# A nanobody against a complex 1 LYR domain protein

Our target is a complex 1 LYR protein domain-containing protein from a bony vertebrate, or possibly one domain of it. The site is largely helical, mixing aromatic and aliphatic side chains with charged ones.

Target sequence: MAASSRAQVLDLYRAMLRESKRFSAYNYRTYAVRRIRDAFRENKNVKDPVEIQTLVNKAKRDLGVIRRQA

Starting nanobody, 123 residues: QVQLVESGGGLVQPGGSLRLSCAASGFTFSKHSMTWVRQAPGKGPEWIATIYSNGNTDTDDSTKGRFTISRDNAKNTLYLQMTSLKPEDTALYYCAKDELDIVGIPAPDPAYRGPGTQVTVSS

Predicted starting complex, target first:
Amino acid sequence: MAASSRAQVLDLYRAMLRESKRFSAYNYRTYAVRRIRDAFRENKNVKDPVEIQTLVNKAKRDLGVIRRQA
Amino acid sequence: QVQLVESGGGLVQPGGSLRLSCAASGFTFSKHSMTWVRQAPGKGPEWIATIYSNGNTDTDDSTKGRFTISRDNAKNTLYLQMTSLKPEDTALYYCAKDELDIVGIPAPDPAYRGPGTQVTVSS
């Protein structure tokens, strides 16, 4: 569960970066990419399974918003 | 129902100053990041600055030192203090609430934004 969930978080992170790089507004794109990296760095050591699932759910929501905008 | 209403725009001469306000309701203002964005006619949106719930700020390099974002959580109000205004600053200025849970910023075309307040810098 924890290893699978961490793989899912990493996949979501990579997807957010990929989609955010498609934004046309350069200054926002650079800022968004930086924030995505920082947010995942802040959460990289989360180990509690409930907290990991919360993180997965939030990342899925954020990816959906980013995709809609890209 | 999230509502954001900007005010304080107007016509100002180069070198002048303005203070923009954004009145917020329909959400817990103090728990959210807030952002100023501007858009000039025929151009895409341009991010100006974001203030986080803890009071930390990020400001775009092009306006850093001239524009200052701040908030008053007791009044549910976001501010942008603008100084040393230039004709290039002419735009519609609007505030936006965060949409991204992990990242804490709005999307480039934010779902939660106000109608904006016009700032015109002209001789």

Nothing here is measured in a lab: the structures are computed, and so is every outcome. Each round makes one substitution in the template, the best design so far. Numbering is sequential along each chain and follows no antibody scheme.

## Along CDR3

We begin with p.Asp109Thr, and the predicted binding outcome, compared with the template, is a wash. Both residues hydrogen-bond to target Gln69 through the backbone, which may explain why threonine is tolerated. We keep aspartate.

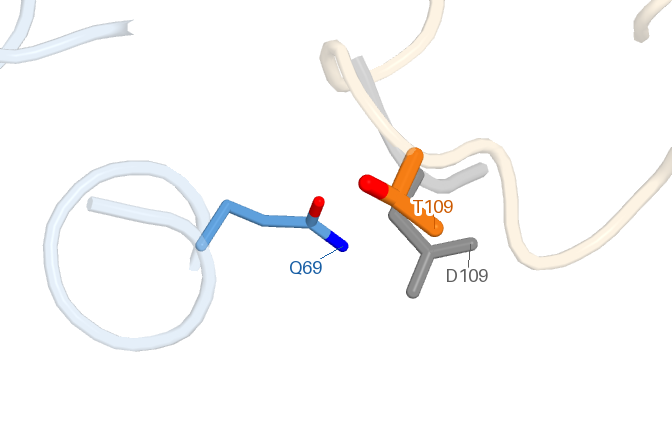
Here is p.Asp109Thr beside target Gln69, with the old side chain gray, the new one orange and target residues blue. The close-ups each come from a single predicted structure, whose polar contacts are dashed; only those that persist from model to model count as bonds in the text.

With p.Ile102Arg, modelled binding comes out weaker. Isoleucine rests against target Leu55, Lys58 and Ala59, and its backbone bonds to target Asp62. A long, charged side chain plausibly suits this mostly nonpolar patch poorly, though the variant cannot be placed reliably. Isoleucine stays.

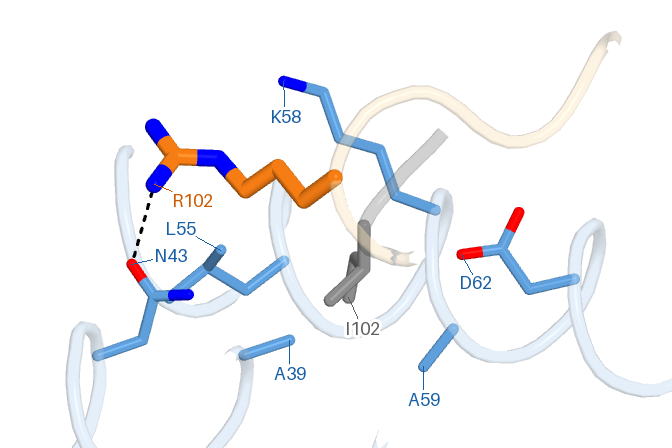
We see p.Ile102Arg among target Leu55, Lys58, Ala59 and Asp62.

As far as predicted binding goes, p.Ile105Arg is detrimental. Isoleucine lies against target Tyr28, Tyr31 and Ala32. The arginine variant's placement is uncertain, so we can only infer that this surface prefers a hydrocarbon to a charge. The template stands.

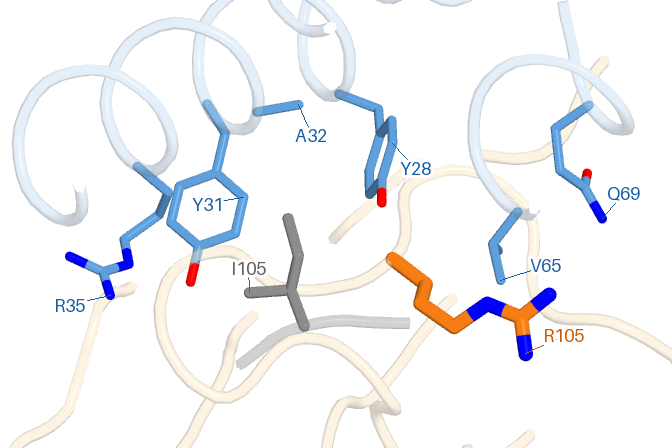
The p.Ile105Arg variant is laid onto the earlier design's pose, near target Tyr28, Tyr31, Ala32 and Arg35.

## Around target Tyr31 and Arg35

For p.Tyr52Gln, in CDR2, computed affinity improves over the template. Tyrosine hydrogen-bonds to target Tyr31, whereas glutamine only grazes target Arg35. Giving up a hydrogen bond is no obvious advantage, so the contacts leave this gain unexplained. Gln52 enters the template.

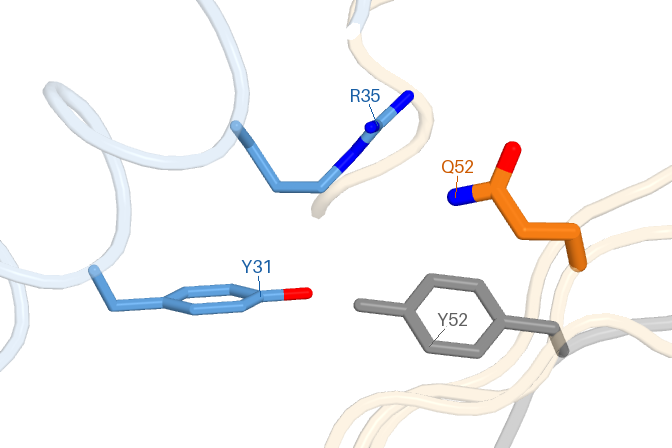
This view shows p.Tyr52Gln with target Tyr31 and Arg35.

Now the binder receives p.Ile105Leu, and the expected outcome for binding is an improvement. In this template isoleucine meets target Tyr28, Tyr31, Ala32 and Arg35, and so does leucine. Elsewhere, binder Gln52 settles against target Arg35, while hydrogen bonds from binder Thr50 to target Tyr31 and binder Asp109 to target Gln69 disappear. Unlike arginine, leucine keeps the position nonpolar, and branching farther from the backbone may give it a better fit. We carry Leu105 forward.

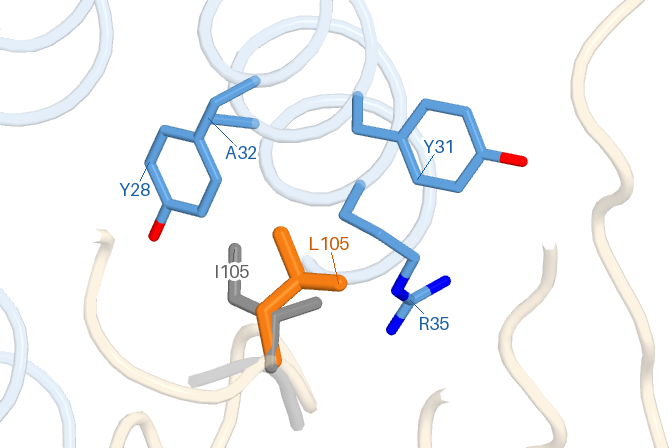
Target Tyr28, Tyr31, Ala32 and Arg35 surround p.Ile105Leu.

## The helix bearing target Asp62

The p.Leu100Phe variant is predicted to engage the target less strongly than the template does. Both side chains touch target Asp62, Val65 and Ile66, so the contacts alone do not explain the loss. Perhaps a broad, rigid ring fits this helix less well. Leucine remains.

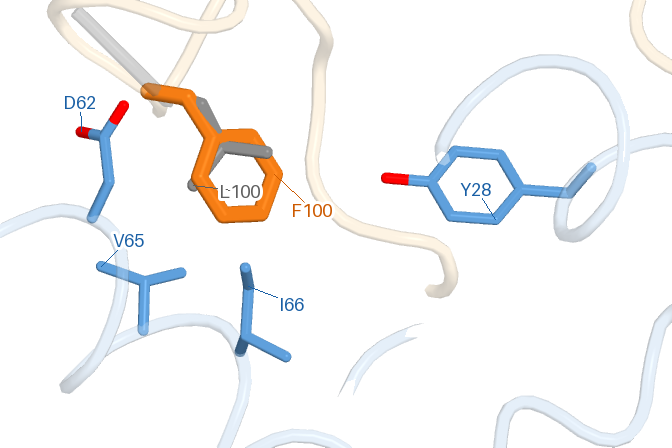
Here p.Leu100Phe appears with target Tyr28, Asp62, Val65 and Ile66.

For p.Leu100Ile, the computed binding outcome against the template is a loss. Isoleucine keeps target Asp62 and Ile66 but misses Val65. Other contacts come and go, and binder Val103 loses its backbone bond to target Asp62. Since the two residues are isomers, shape seems to matter as well as hydrophobicity. Again we keep leucine.

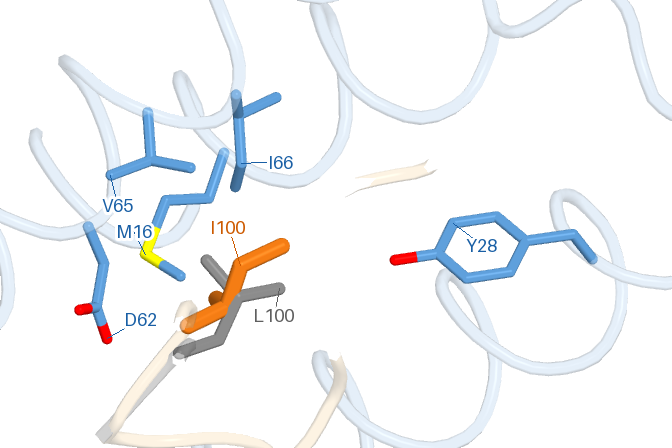
We see p.Leu100Ile near target Met16, Tyr28, Asp62, Val65 and Ile66.

With p.Asp101Glu, predicted binding comes out about equal to the template's. The longer acid preserves the packing against target Lys58, the salt bridge to target Arg61 and the backbone bond to target Asp62. There appears to be room for the extra carbon, but aspartate stays.

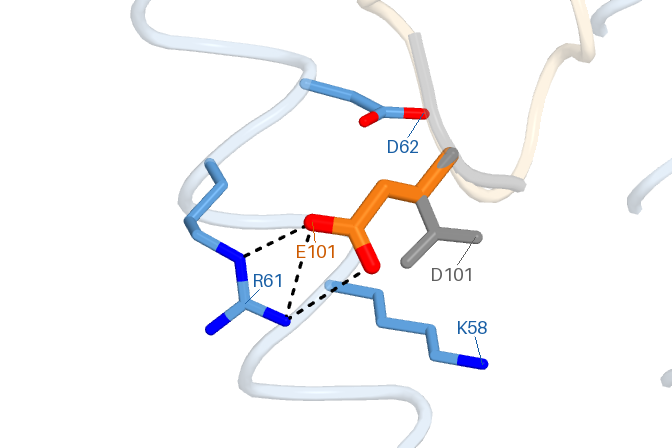
This view shows p.Asp101Glu with target Lys58, Arg61 and Asp62.

## Near target Tyr28 and Gln69

As far as modelled binding goes, p.Pro106Val is severely detrimental. The backbone bond to target Tyr28 survives, but contacts shift elsewhere, and binder Leu100 leaves target Ile66. Proline's ring restricts the backbone, so it may be holding CDR3 in shape. We retain it.

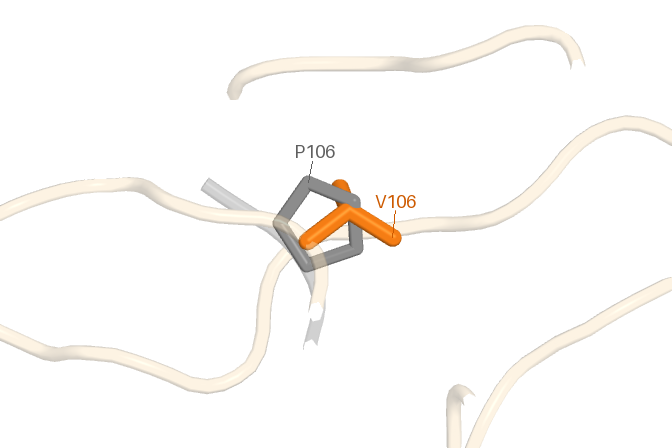
Here is p.Pro106Val, with no target residue close enough to draw.

In the p.Ala107Val round, expected affinity falls far below the template's. Either residue touches target Gln69, and binder Asp109 even regains its bond there. However, binder Ile102 separates from target Tyr13 and Leu55, and binder Gln52 from target Arg35. The added bulk may displace the loop. Alanine stays.

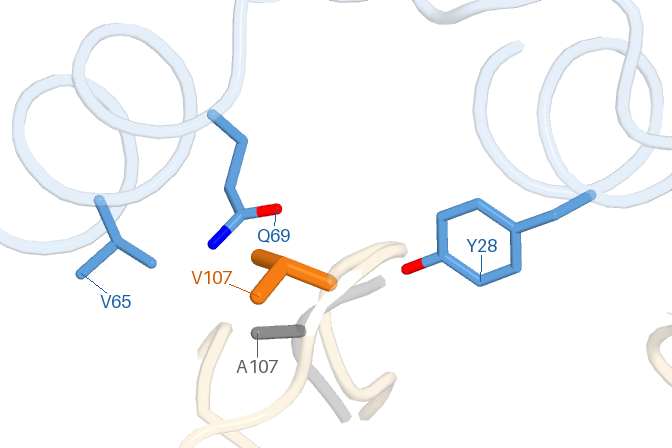
Target Tyr28, Val65 and Gln69 are drawn around p.Ala107Val.

Next the binder receives p.Pro108Leu, and the predicted outcome for binding is a steep decline. Proline nestles against target Phe23, Tyr28 and Gln69, while leucine reaches only Gln69. Binder Pro106 and Ala107 lose their contacts too. New contacts, including a salt bridge from binder Glu99 to target Arg68, apparently cannot replace the ring's fit against the aromatics. The template is unchanged.

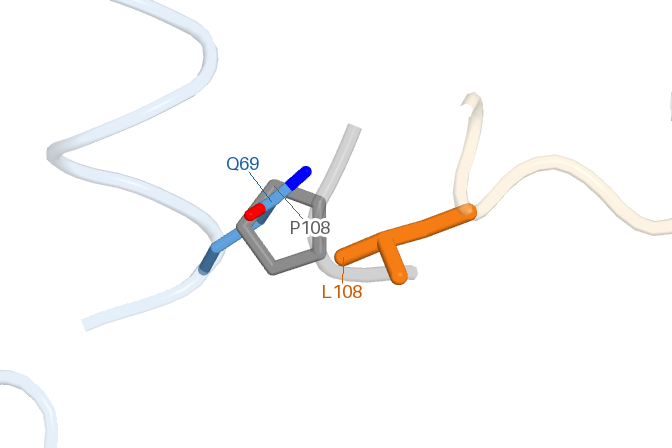
For p.Pro108Leu, the old binder is laid onto the new pose beside target Gln69.

## The flanks of CDR3

The p.Asp101Gly variant is modelled to engage the target about as strongly as the template does. Glycine gives up target Lys58 and the salt bridge to target Arg61, yet keeps the backbone bond to target Asp62. That suggests the salt bridge contributes little overall. We continue with aspartate.

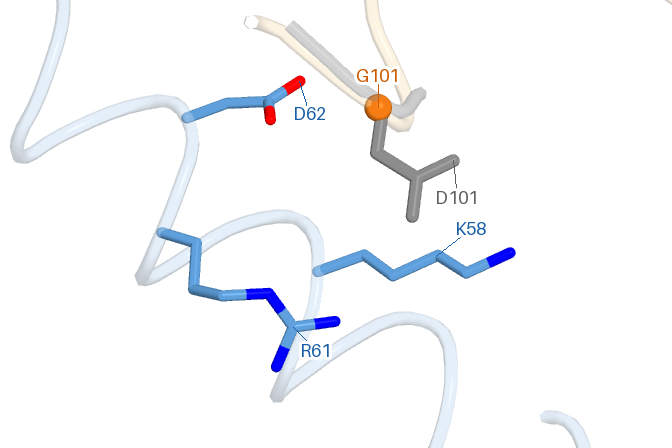
We see p.Asp101Gly beside target Lys58, Arg61 and Asp62.

For p.Glu99Asp, the computed binding outcome relative to the template is a gain. Both acids merely brush target Asp62 and Val65, while binder Asp109 recovers its backbone bond to target Gln69. The shorter side chain may help the loop settle, but that bond also returns in poorer variants, so it is an incomplete explanation. Asp99 joins the template.

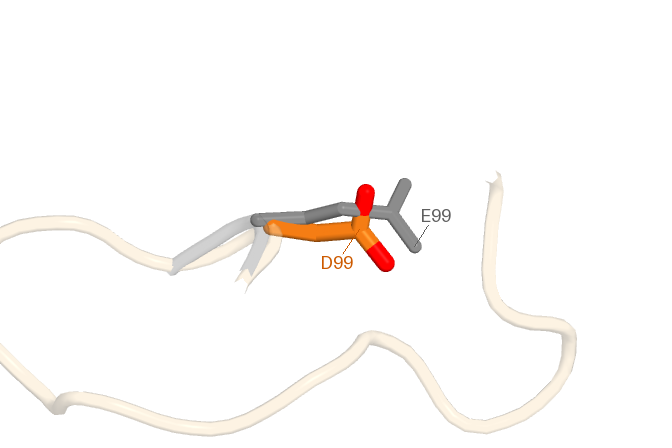
This view shows p.Glu99Asp, with no target residue near enough to include.

With p.Asp109Gly, predicted binding comes out far weaker. Aspartate bonds to target Gln69 through its backbone, and the glycine variant has no dependable placement. Threonine is tolerated in the starting design, so glycine's flexibility seems a likelier cause than the missing charge. Aspartate remains.

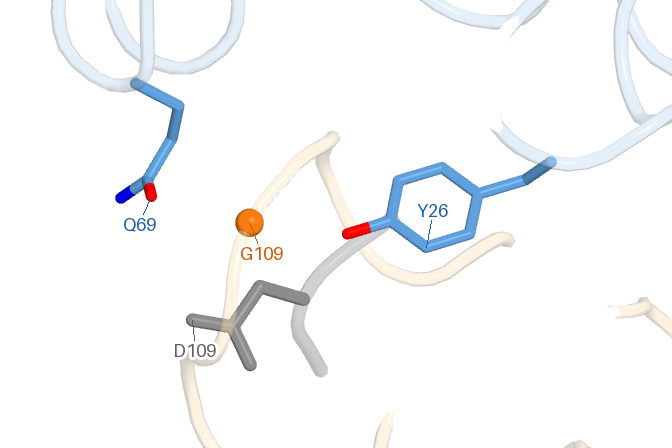
Here p.Asp109Gly appears with target Tyr26 and Gln69.

For expected binding, p.Leu100His is strongly detrimental. Leucine lies along target Asp62, Val65 and Ile66, but the histidine variant's position is too uncertain to interpret. A polar ring probably matches neither the shape nor the chemistry of this spot. We keep leucine.

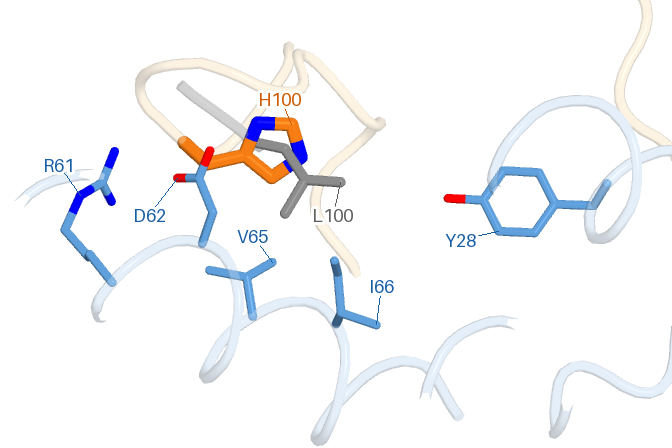
Target Tyr28, Arg61, Asp62, Val65 and Ile66 surround p.Leu100His.

In the p.Asp101Lys round, modelled affinity is greatly diminished versus the template. Aspartate here touches target Lys58 and bonds through its backbone to target Asp62. Lysine does both, but also brings its positive charge against target Arg61. Since glutamate and glycine are tolerated in the earlier template, repulsion is a reasonable inference. Aspartate stays.

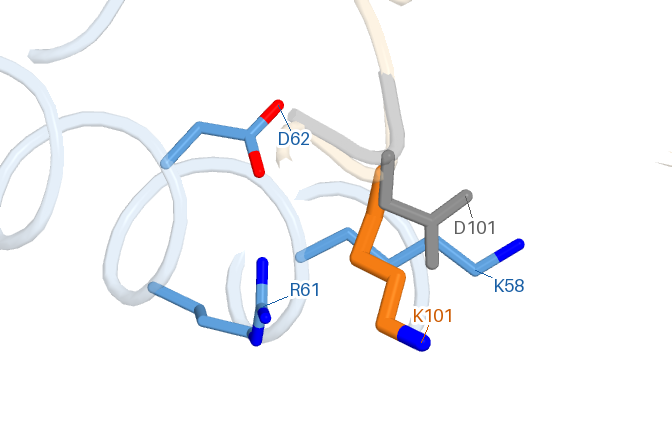
We see p.Asp101Lys with target Lys58, Arg61 and Asp62.

## The whole interface

The best design overall carries p.Tyr52Gln, p.Ile105Leu and p.Glu99Asp. Its predicted binding is far better than the starting nanobody's, with moderate confidence in the modelled interface.

Final sequence: QVQLVESGGGLVQPGGSLRLSCAASGFTFSKHSMTWVRQAPGKGPEWIATIQSNGNTDTDDSTKGRFTISRDNAKNTLYLQMTSLKPEDTALYYCAKDDLDIVGLPAPDPAYRGPGTQVTVSS

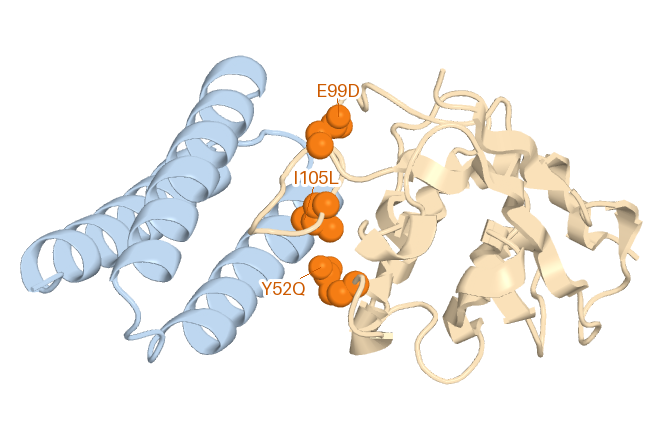
The final complex shows the target in pale blue and the binder in pale orange, with side chains that differ from the start as orange spheres.

So what does this target want? The predictions favor a largely nonpolar CDR3 with particular shapes: leucine at 100 against target Val65 and Ile66, isoleucine at 102 against target Lys58, and leucine at 105 against target Tyr31, Ala32 and Arg35. They also favor the binder's compact Pro106, Ala107 and Pro108 stretch near target Phe23, Tyr28 and Gln69. Backbone hydrogen bonds tie the loop to target Tyr28, Arg35, Asp62 and Gln69.

At the margins, they prefer glutamine at binder position 52 and aspartate at 99, for less clear reasons. Binder Trp47, Ala49, Asp58, Asp60 and Val103 also make contact, but their preferences are untested.

Finally, the predictions favor avoiding positive charge at binder positions 101, 102 and 105, aromatic rings or isoleucine at 100, added bulk at 107, replacement of the prolines at 106 and 108, and glycine at 109.